# Side-chain substitutions in a minibinder against a TnsA endonuclease domain protein

The target is a TnsA endonuclease N-terminal domain-containing protein from Pseudomonadota.

Target sequence: MQSSYLEQKLEHLNQNLHEKFEDAFRKQTHVSSKFIGERRIKSRIGSRVSLFPSTKNEGLICLESNLELAHAISLERDENILQYRTQAVQIFISDQHFIIPDFIIKKSNGFEVHEIKPNLKTISERIFSRFKIAEEILKNHCIKFKTFDRHNLLSKQDYLFLNISYQRANHKILNKSDLDKAEIIINNAKFKIKEDLYLLMQSNNLNPMIADYFIFYKKILGV

Starting binder sequence: MDLKEEVAALVKQALKDGNDLLEIMAMVVEFEQEASGGLASAVDAVDDSDPDNIIYIQNDNMFLADGSIKFVKVNISDDGENVSVRVYGEDEL

Here is the predicted structure of the unmutated complex.
């Protein structure tokens, strides 16, 4: 990176970036009101607002598209993702402009930033340039930058299926003793569809939602 | 306890207290989670034929005999004076 007045100012603006990430993960996530106070909340064709019950955020988060919902499901499912936050930090890309990433990610080996777009091949040159600047700044802080679109996110069929299992898998009635028993039963059984697993749990006097835990967290149906 | 009446009362009081739609959605989701013991979600749905504010609450944790998903639809008139609630899936028990 060439040292110039603007580059030096940009480095100064982002000098505490790693600490800002640490602070964001210490705070409990709250539903943001900044998108509500100026207009009614409505889903549009091709655009939806949803409240998602994130266990890794320890609360309800606002997701502004189905693509963000698809990604949130994947983040909740990935055992390597310890925590994530939505719209949590500013990254200055010039002395007057910053981006707010869709997601920041905490893993055991560091932080990541994830950006979601409908189609990465059709983003404007301006957006592409902003992403390249952000990626370079993050790299200087040992933070990975990743982009996602419809081609590498869960399909609609898959995230709708998994969201049902996700919500049931986290029911308060589920306990470790029953999960341990179910694991043995499932490992010795044959099944093809979700209904087979529900029947298997019921026939062993176990709550059917235990099947959703294994479907979501142990990925036993190949989804 | 009548789920429709409790949600309608919650929404009407939240409107009176000056809460916006997203805050109301969160309150209803939190009520549903407490009542069921599991996770719930909400979606702001668009229906071009219905000018009222529409909230769909999805609560997949309610045990219905057929395994169907429970939905709570909340309609709020533009002036906030009328709140109606419909529960889908409950009629199938």
């Amino acid at each position: 990176m060439q040292s110039s007045y603007l580059e030096q100012k940009l480095e100064h603006l982002n000098q505490n970036l790693h600490e800002k990430f640490e602070d964001a993960f210490r705070k409990q996530t709250h539903v943001s009101s900044k998108f509500i106070g100026e207009r009614r909340i409505k889903s549009r064709i091709g655009s939806r607002v949803s409240l998602f019950p994130s266990t890794k955020n320890e609360g309800l988060i606002c997701l502004e598209s189905n693509l963000e919902l698809a990604h949130a499901i994947s983040l909740e499912r990935d055992e390597n993702i310890l925590q994530y936050r939505t719209q949590a930090v500013q990254i200055f890309i010039s002395d007057q402009h910053f981006i707010i990433p869709d997601f920041i990610i905490k893993k055991s080996n560091g932080f990541e930033v994830h950006e979601i777009k409908p189609n990465l091949k059709t983003i404007s040159e301006r957006i592409f340039s902003r992403f390249k600047i952000a990626e370079e700044i993050l790299k200087n802080h040992c933070i990975k930058f990743k982009t996602f679109d419809r081609h590498n996110l869960l399909s609609k069929q898959d995230y709708l299926f998994l969201n049902i299992s996700y919500q049931r898998a986290n029911h308060k009635i589920l306990n470790k003793s029953d999960l341990d028993k179910a694991e043995i039963i499932i490992n010795n059984a044959k099944f093809k569809i979700k209904e087979d697993l529900y029947l298997l749990m019921q026939s062993n006097n176990l709550n059917p939602m235990i099947a959703d835990y294994f479907i979501f967290y142990k990925k036993i149906l190949g989804v | 306890m009548d789920l429709k009446e409790e949600v309608a009362a919650l929404v009407k009081q939240a409107l009176k207290d000056g809460n916006d739609l997203l805050e109301i959605m969160a309150m209803v989701v939190e009520f549903e989670q407490e009542a069921s013991g599991g996770l719930a979600s909400a979606v702001d749905a668009v229906d071009d034929s219905d000018p009222d504010n529409i909230i769909y609450i999805q609560n997949d944790n309610m045990f219905l005999a057929d395994g169907s998903i429970k939905f709570v639809k909340v309609n709020i008139s533009d002036d906030g004076e009328n709140v109606s609630v419909r529960v889908y899936g409950e009629d199938e028990l």

All structures and binding outcomes described here come from computation, and none has been measured.

## 1. L39M/A40E

Binder Leu39, in a loop, rests against target Pro53, Tyr166, Gln167 and Asn170, while binder Ala40, on strand 1, grazes target Pro53, Leu60 and Gln167. Engineered into the starting design, L39M/A40E is predicted to loosen binding greatly. The candidate cannot be placed reliably on the target, so its contacts are unknown. Either a more flexible residue 39 or a charge at 40 could be responsible. The starting design remains the current lead.

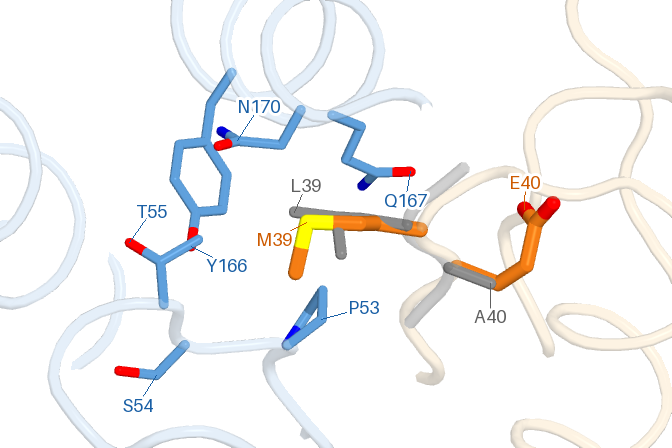
L39M/A40E, with old side chains gray, new ones orange, and target residues, including Pro53, Tyr166, Gln167 and Asn170, blue. Dashes in these pictures mark polar contacts in a single prediction; the text follows the consensus of the predictions, so the two can differ.

## 2. D2S/E30Y

Binder Asp2 is a loop residue without a stable partner, and Glu30, on helix 2, lies against target Leu60. Once D2S/E30Y is made, the modelled interaction is strengthened. Neither new residue holds a steady contact, and binder Val43 and Phe63 lose their packing against target Arg48 and Met209, so the contacts do not explain the gain. Both mutations are carried forward.

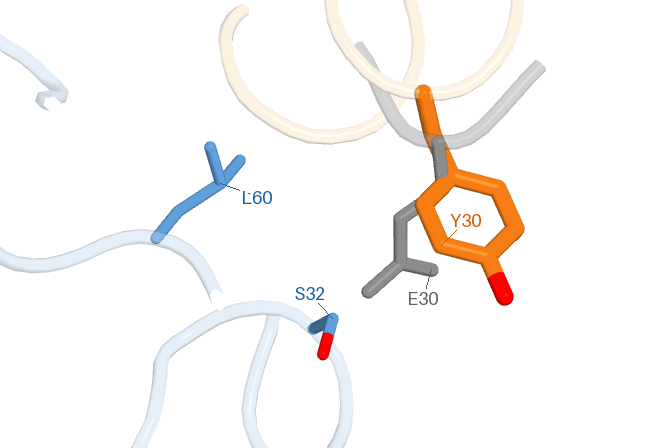
E30Y beside target Ser32 and Leu60.

## 3. P51E/N61Y

Binder Pro51, in a loop, makes no lasting contact. On strand 2, Asn61 hydrogen-bonds to the backbone of target Gln167 and packs against target Arg168 and His171. P51E/N61Y lowers predicted affinity sharply, and no dependable bound arrangement emerges. An aromatic ring at 61 may crowd the target helix, although losing proline could also loosen the binder's loop. Neither mutation is kept.

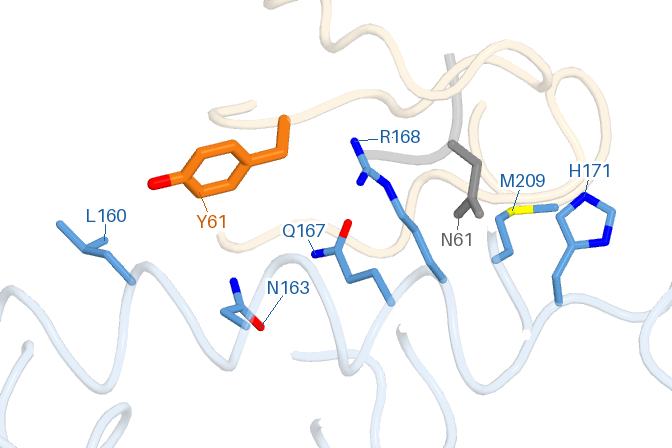
N61Y, overlaid on the earlier design's pose, near target Gln167, Arg168 and His171.

## 4. A35K/K73R

Neither binder Ala35, on helix 2, nor Lys73, on strand 3, touches the target consistently. There is reason to expect that A35K/K73R makes binding stronger. The new residues also lack steady contacts. Elsewhere, binder Val43 regains target Arg48 and binder Ile69 leaves target Ile164, suggesting an indirect effect that cannot be assigned to either mutation. This candidate becomes the current lead.

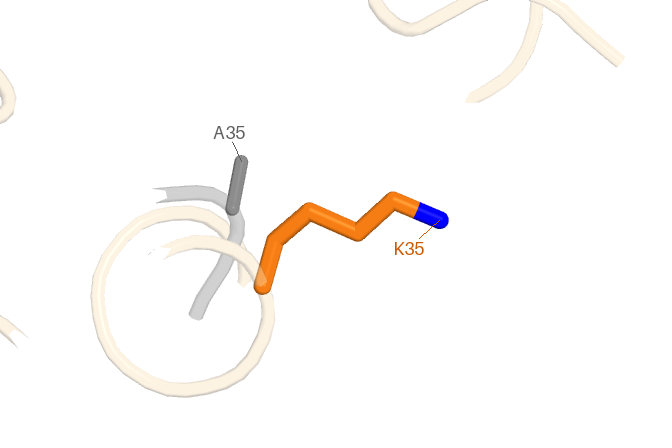
A35K, with no target residue near enough to draw.

## 5. Y56H

Binder Tyr56 sits on strand 2 without a regular target partner. Engineered into the current lead, Y56H roughly preserves predicted binding. Histidine likewise finds no partner, which probably explains why exchanging the rings matters little. Tyrosine is retained.

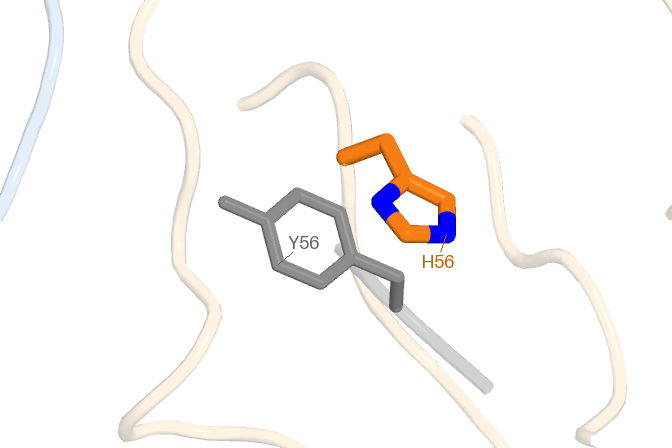
Y56H, with the old binder overlaid on the new pose and no target residue within drawing range.

## 6. E23M/A40W

Binder Glu23, on helix 2, brushes target Ser32, and binder Ala40 lies just within reach of target Pro53, Leu60 and Gln167. Once E23M/A40W is made, the computed interaction is undermined. Met23 has no stable contact, and Trp40 engages no more than alanine did. Binder Asn53 and Asp78 reach target Lys42, the latter through a salt bridge, but binder Phe63 loses target Arg168. The bulky indole may disturb the fit without adding useful packing. The pair is discarded.

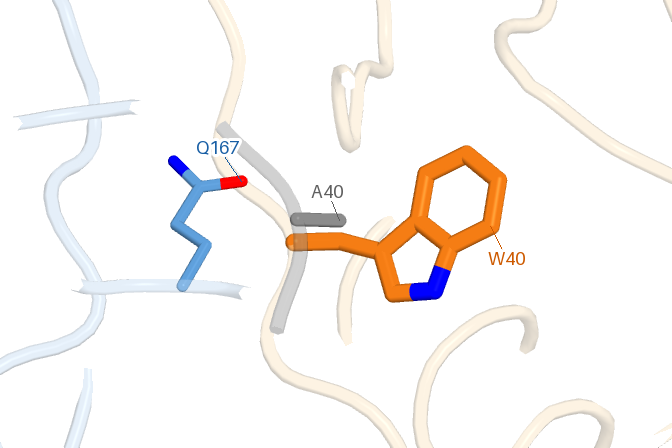
A40W beside target Gln167.

## 7. N61Q

In the current lead, binder Asn61 no longer holds a steady contact with the target. Its replacement in N61Q raises predicted affinity. Gln61 has no consistent partner either, but the backbone of binder Gly38 gains a hydrogen bond to target His171, while binder Asp44 loses one to target Ser43. Glutamine keeps the amide and adds one methylene, which may indirectly help the loop around Gly38 to settle. N61Q is carried forward.

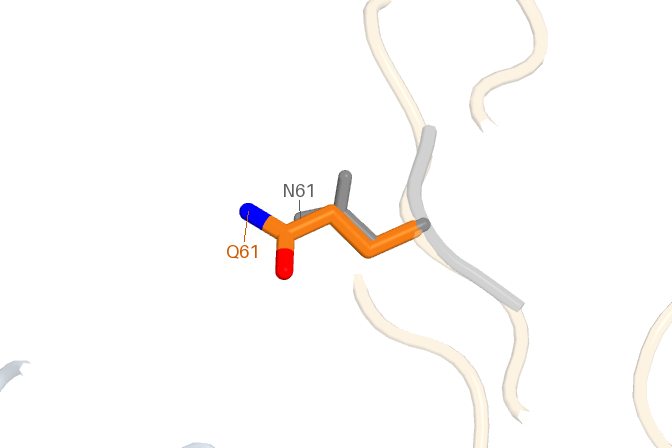
N61Q, with no target residue close enough to show.

## 8. A42I/L64W

Binder Ala42, on strand 1, forms a backbone-to-backbone hydrogen bond with target Leu51, and binder Leu64, on strand 2, skims target His171 and Met209. A42I/L64W is expected to make binding much weaker. Ile42 keeps the bond and adds packing against Leu51, whereas Trp64 only grazes His171. Binder Ala26 loses contact with target Val31, and binder Tyr30 and Gly38 lose hydrogen bonds to target Leu60 and His171. Added bulk at either site may push neighbouring parts of the interface apart. The current lead stands.

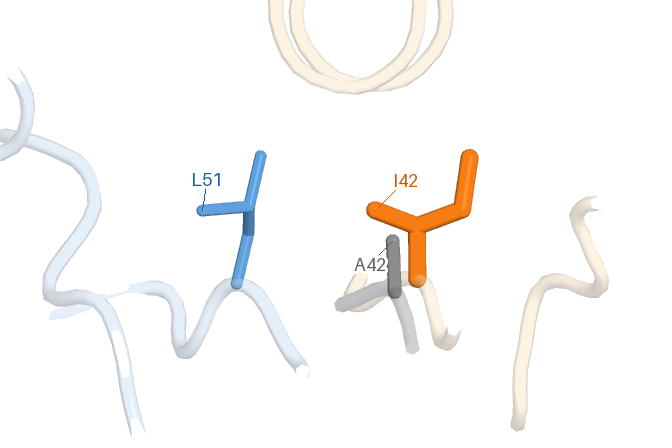
A42I beside target Leu51.

## 9. Y30L/Q58F

Binder Tyr30 now lies against target Leu60 and hydrogen-bonds to its backbone, while binder Gln58, on strand 2, has no persistent contact. Engineered into the current lead, Y30L/Q58F is predicted to tighten binding. Leu30 keeps the packing without the hydrogen bond, and Phe58 remains unengaged. An aliphatic side chain plausibly suits the nonpolar Leu60, though Phe58 could contribute through the binder's own fold. Both mutations are adopted.

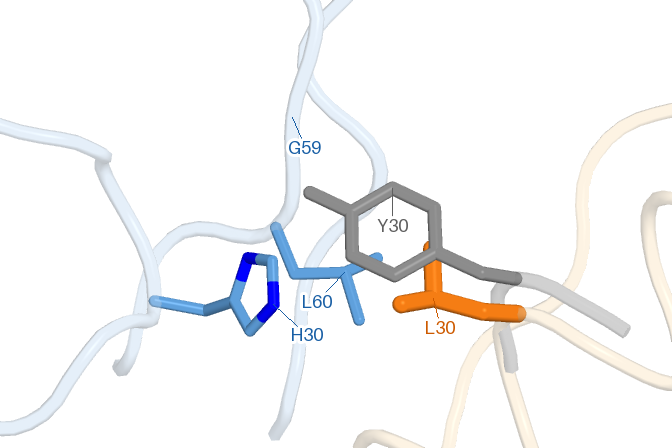
Y30L with target His30, Gly59 and Leu60.

## 10. Y56F

Binder Tyr56 now makes glancing contact with target Ile45. Once Y56F is made, the modelled interaction stays about as it is in the current lead. Phe56 has no steady contact, suggesting that neither the hydroxyl nor that light touch contributes much. The mutation is not adopted.

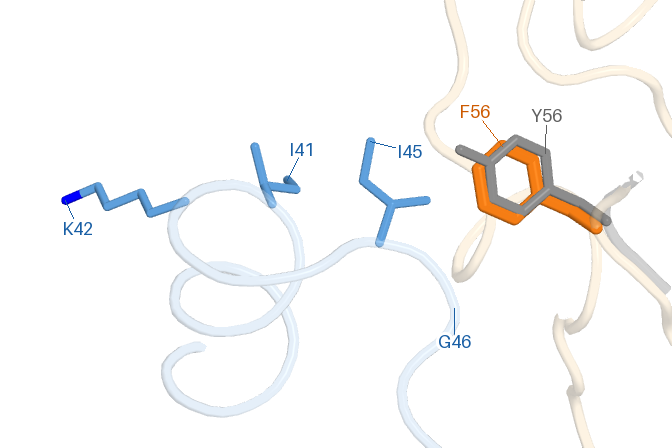
Y56F near target Ile41, Lys42, Ile45 and Gly46.

## 11. L39D/V43A

Binder Leu39 still nestles among target Pro53, Tyr166, Gln167 and Asn170, and binder Val43, on strand 1, meets target Ser50. L39D/V43A causes a large fall in predicted affinity. Without a trustworthy model of the complex, the cause is uncertain. Burying a carboxylate in place of leucine is probably costly, and alanine offers less packing surface than valine. Both mutations are dropped.

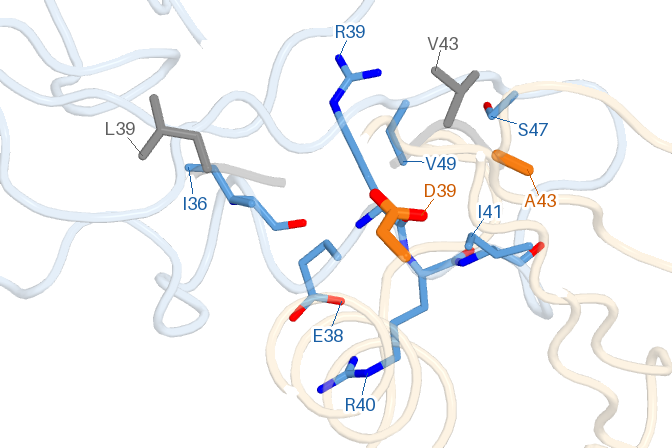
L39D/V43A, overlaid on the earlier design's pose, with target residues including Ile36, Ile41, Ser47 and Val49.

## 12. V29M

Binder Val29, on helix 2, sits against target Leu60. There is reason to expect that V29M makes binding weaker. Met29 reaches target Leu51 as well as Leu60, so lost contact is not the explanation. Compact valine may fit this hydrophobic patch at a lower cost than a long, flexible chain. Valine stays.

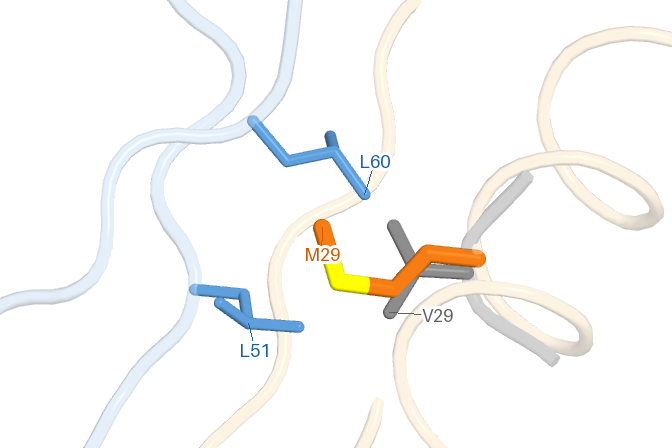
V29M with target Leu51 and Leu60.

## 13. V43I/A65L

Binder Val43 contacts target Ser50. Binder Ala65, in a loop, packs against target Ile173 and hydrogen-bonds through its backbone to target His171 and Asn207. Introduced into the current lead, V43I/A65L loosens predicted binding. Ile43 adds contact with target Arg48, and Leu65 trades the His171 hydrogen bond for packing. Binder Ser41 and Phe63 gain hydrogen bonds to target Gln167 and His171, but these may not offset the lost bond or the extra bulk. The pair is set aside.

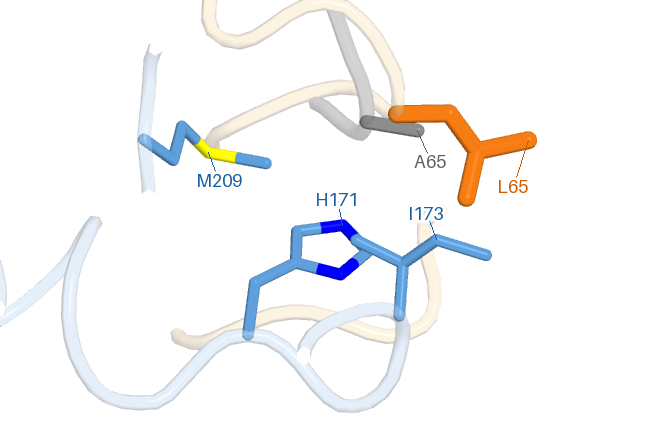
A65L among target His171, Ile173 and Met209.

## 14. A40M/Y56L

Binder Ala40 lightly touches target Pro53, Leu60 and Gln167, as binder Tyr56 does target Ile45. Once A40M/Y56L is made, the computed interaction is severely undermined. Met40 only brushes Pro53 and Gln167, and Leu56 has no stable partner. The binder shifts, gaining contacts with target Leu51 and Gln167 but losing the hydrogen bonds from its Gly37 to target His171 and from its Asp44 to target Val49. Disrupted strand pairing is a likely cause, though either mutation could produce it. Neither is kept.

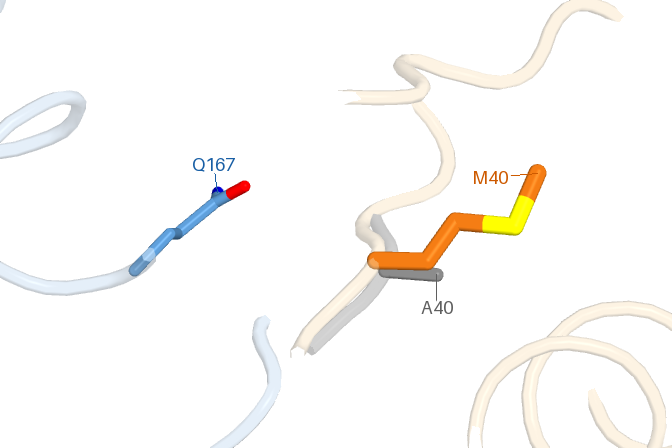
A40M beside target Gln167.

## 15. L39Y

Binder Leu39 occupies the site formed by target Pro53, Tyr166, Gln167 and Asn170. L39Y leaves predicted affinity essentially unchanged. Tyr39 keeps these contacts and hydrogen-bonds to target Thr55, while binder Ser41 and Phe63 gain bonds to target Gln167 and His171. The site appears to accept a ring, with the new bonds perhaps only repaying the cost of displacing water. Leucine is retained.

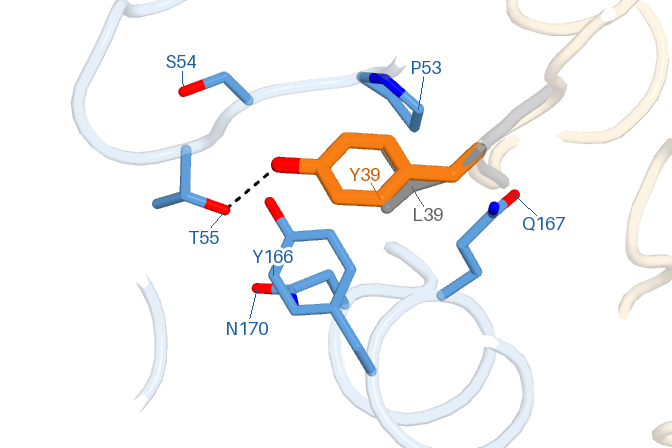
L39Y with target Pro53, Thr55, Tyr166, Gln167 and Asn170.

## 16. A26S/A40I

Binder Ala26, on helix 2, rests on target His30, and binder Ala40 has only marginal contact with target Pro53, Leu60 and Gln167. A26S/A40I is expected to make binding weaker. Ser26 exchanges its packing for a hydrogen bond to the backbone of target Val31, and Ile40 merely skims target Leu51, Pro53 and Gln167. Binder Ser41, Asp44 and Asp48 gain contacts with target Gln167, Ser43 and Ile45, respectively, but polarity at 26 or bulk at 40 may outweigh them. The current lead is unchanged.

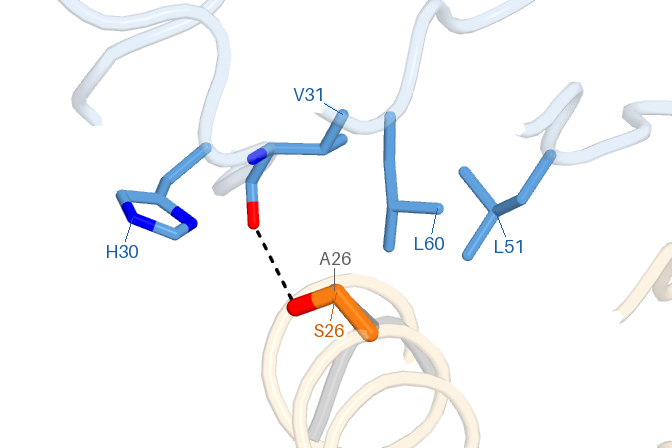
A26S with target His30, Val31, Leu51 and Leu60.

## The final design and what the target favors

The best design overall is candidate 9, which differs from the start by D2S/E30L/A35K/Q58F/N61Q/K73R. It is predicted to bind far better than the starting design, and its interface is modelled with confidence.

Final binder sequence: MSLKEEVAALVKQALKDGNDLLEIMAMVVLFEQEKSGGLASAVDAVDDSDPDNIIYIFNDQMFLADGSIKFVRVNISDDGENVSVRVYGEDEL

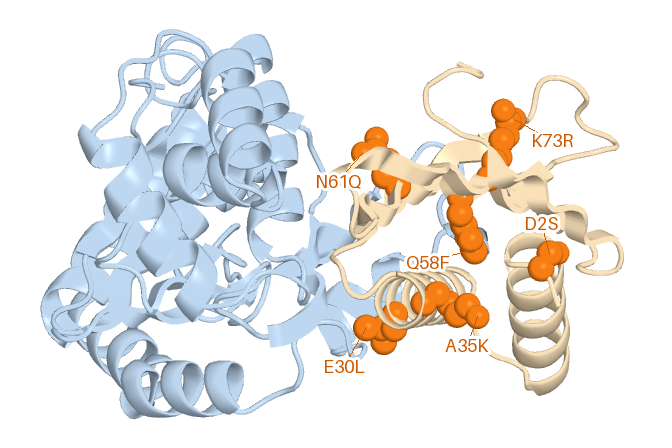
The whole final complex, with the target pale blue, the binder pale orange and side chains that differ from the start as orange spheres.

The predictions favor a binder that holds this target largely through its backbone. Binder Ala42 and Asp44 pair with the target strand at Leu51 and Val49. Binder Ser36, Gly37, Gly38 and Ala65 direct backbone hydrogen bonds to target His171, while Gly37 also bonds to target Lys172 and binder Gly67 to target Arg168.

Around this framework, the preferred side chains are mostly nonpolar. Leucine or tyrosine at binder position 39 fits between target Pro53 and the helix bearing Tyr166, and binder Phe63 covers target Ile164, Gln167 and Arg168. On binder helix 2, Leu22, Met25 and Ala26 meet target Cys62, Leu51 and His30, and Val29 and Leu30 share target Leu60. Outside steady contact, glutamine is favored over asparagine at binder position 61, and position 56 accepts tyrosine, phenylalanine or histidine.

The predictions disfavor methionine at binder position 29. They also suggest keeping alanine at 40, since every candidate with a larger residue there fares worse, and avoiding a charge at 39, a ring at 61 or extra bulk at 42, 64 and 65, although these cautions rest on paired mutations. Overall, they favor side chains that leave the backbone hydrogen bonds undisturbed over larger ones that simply touch more of the target.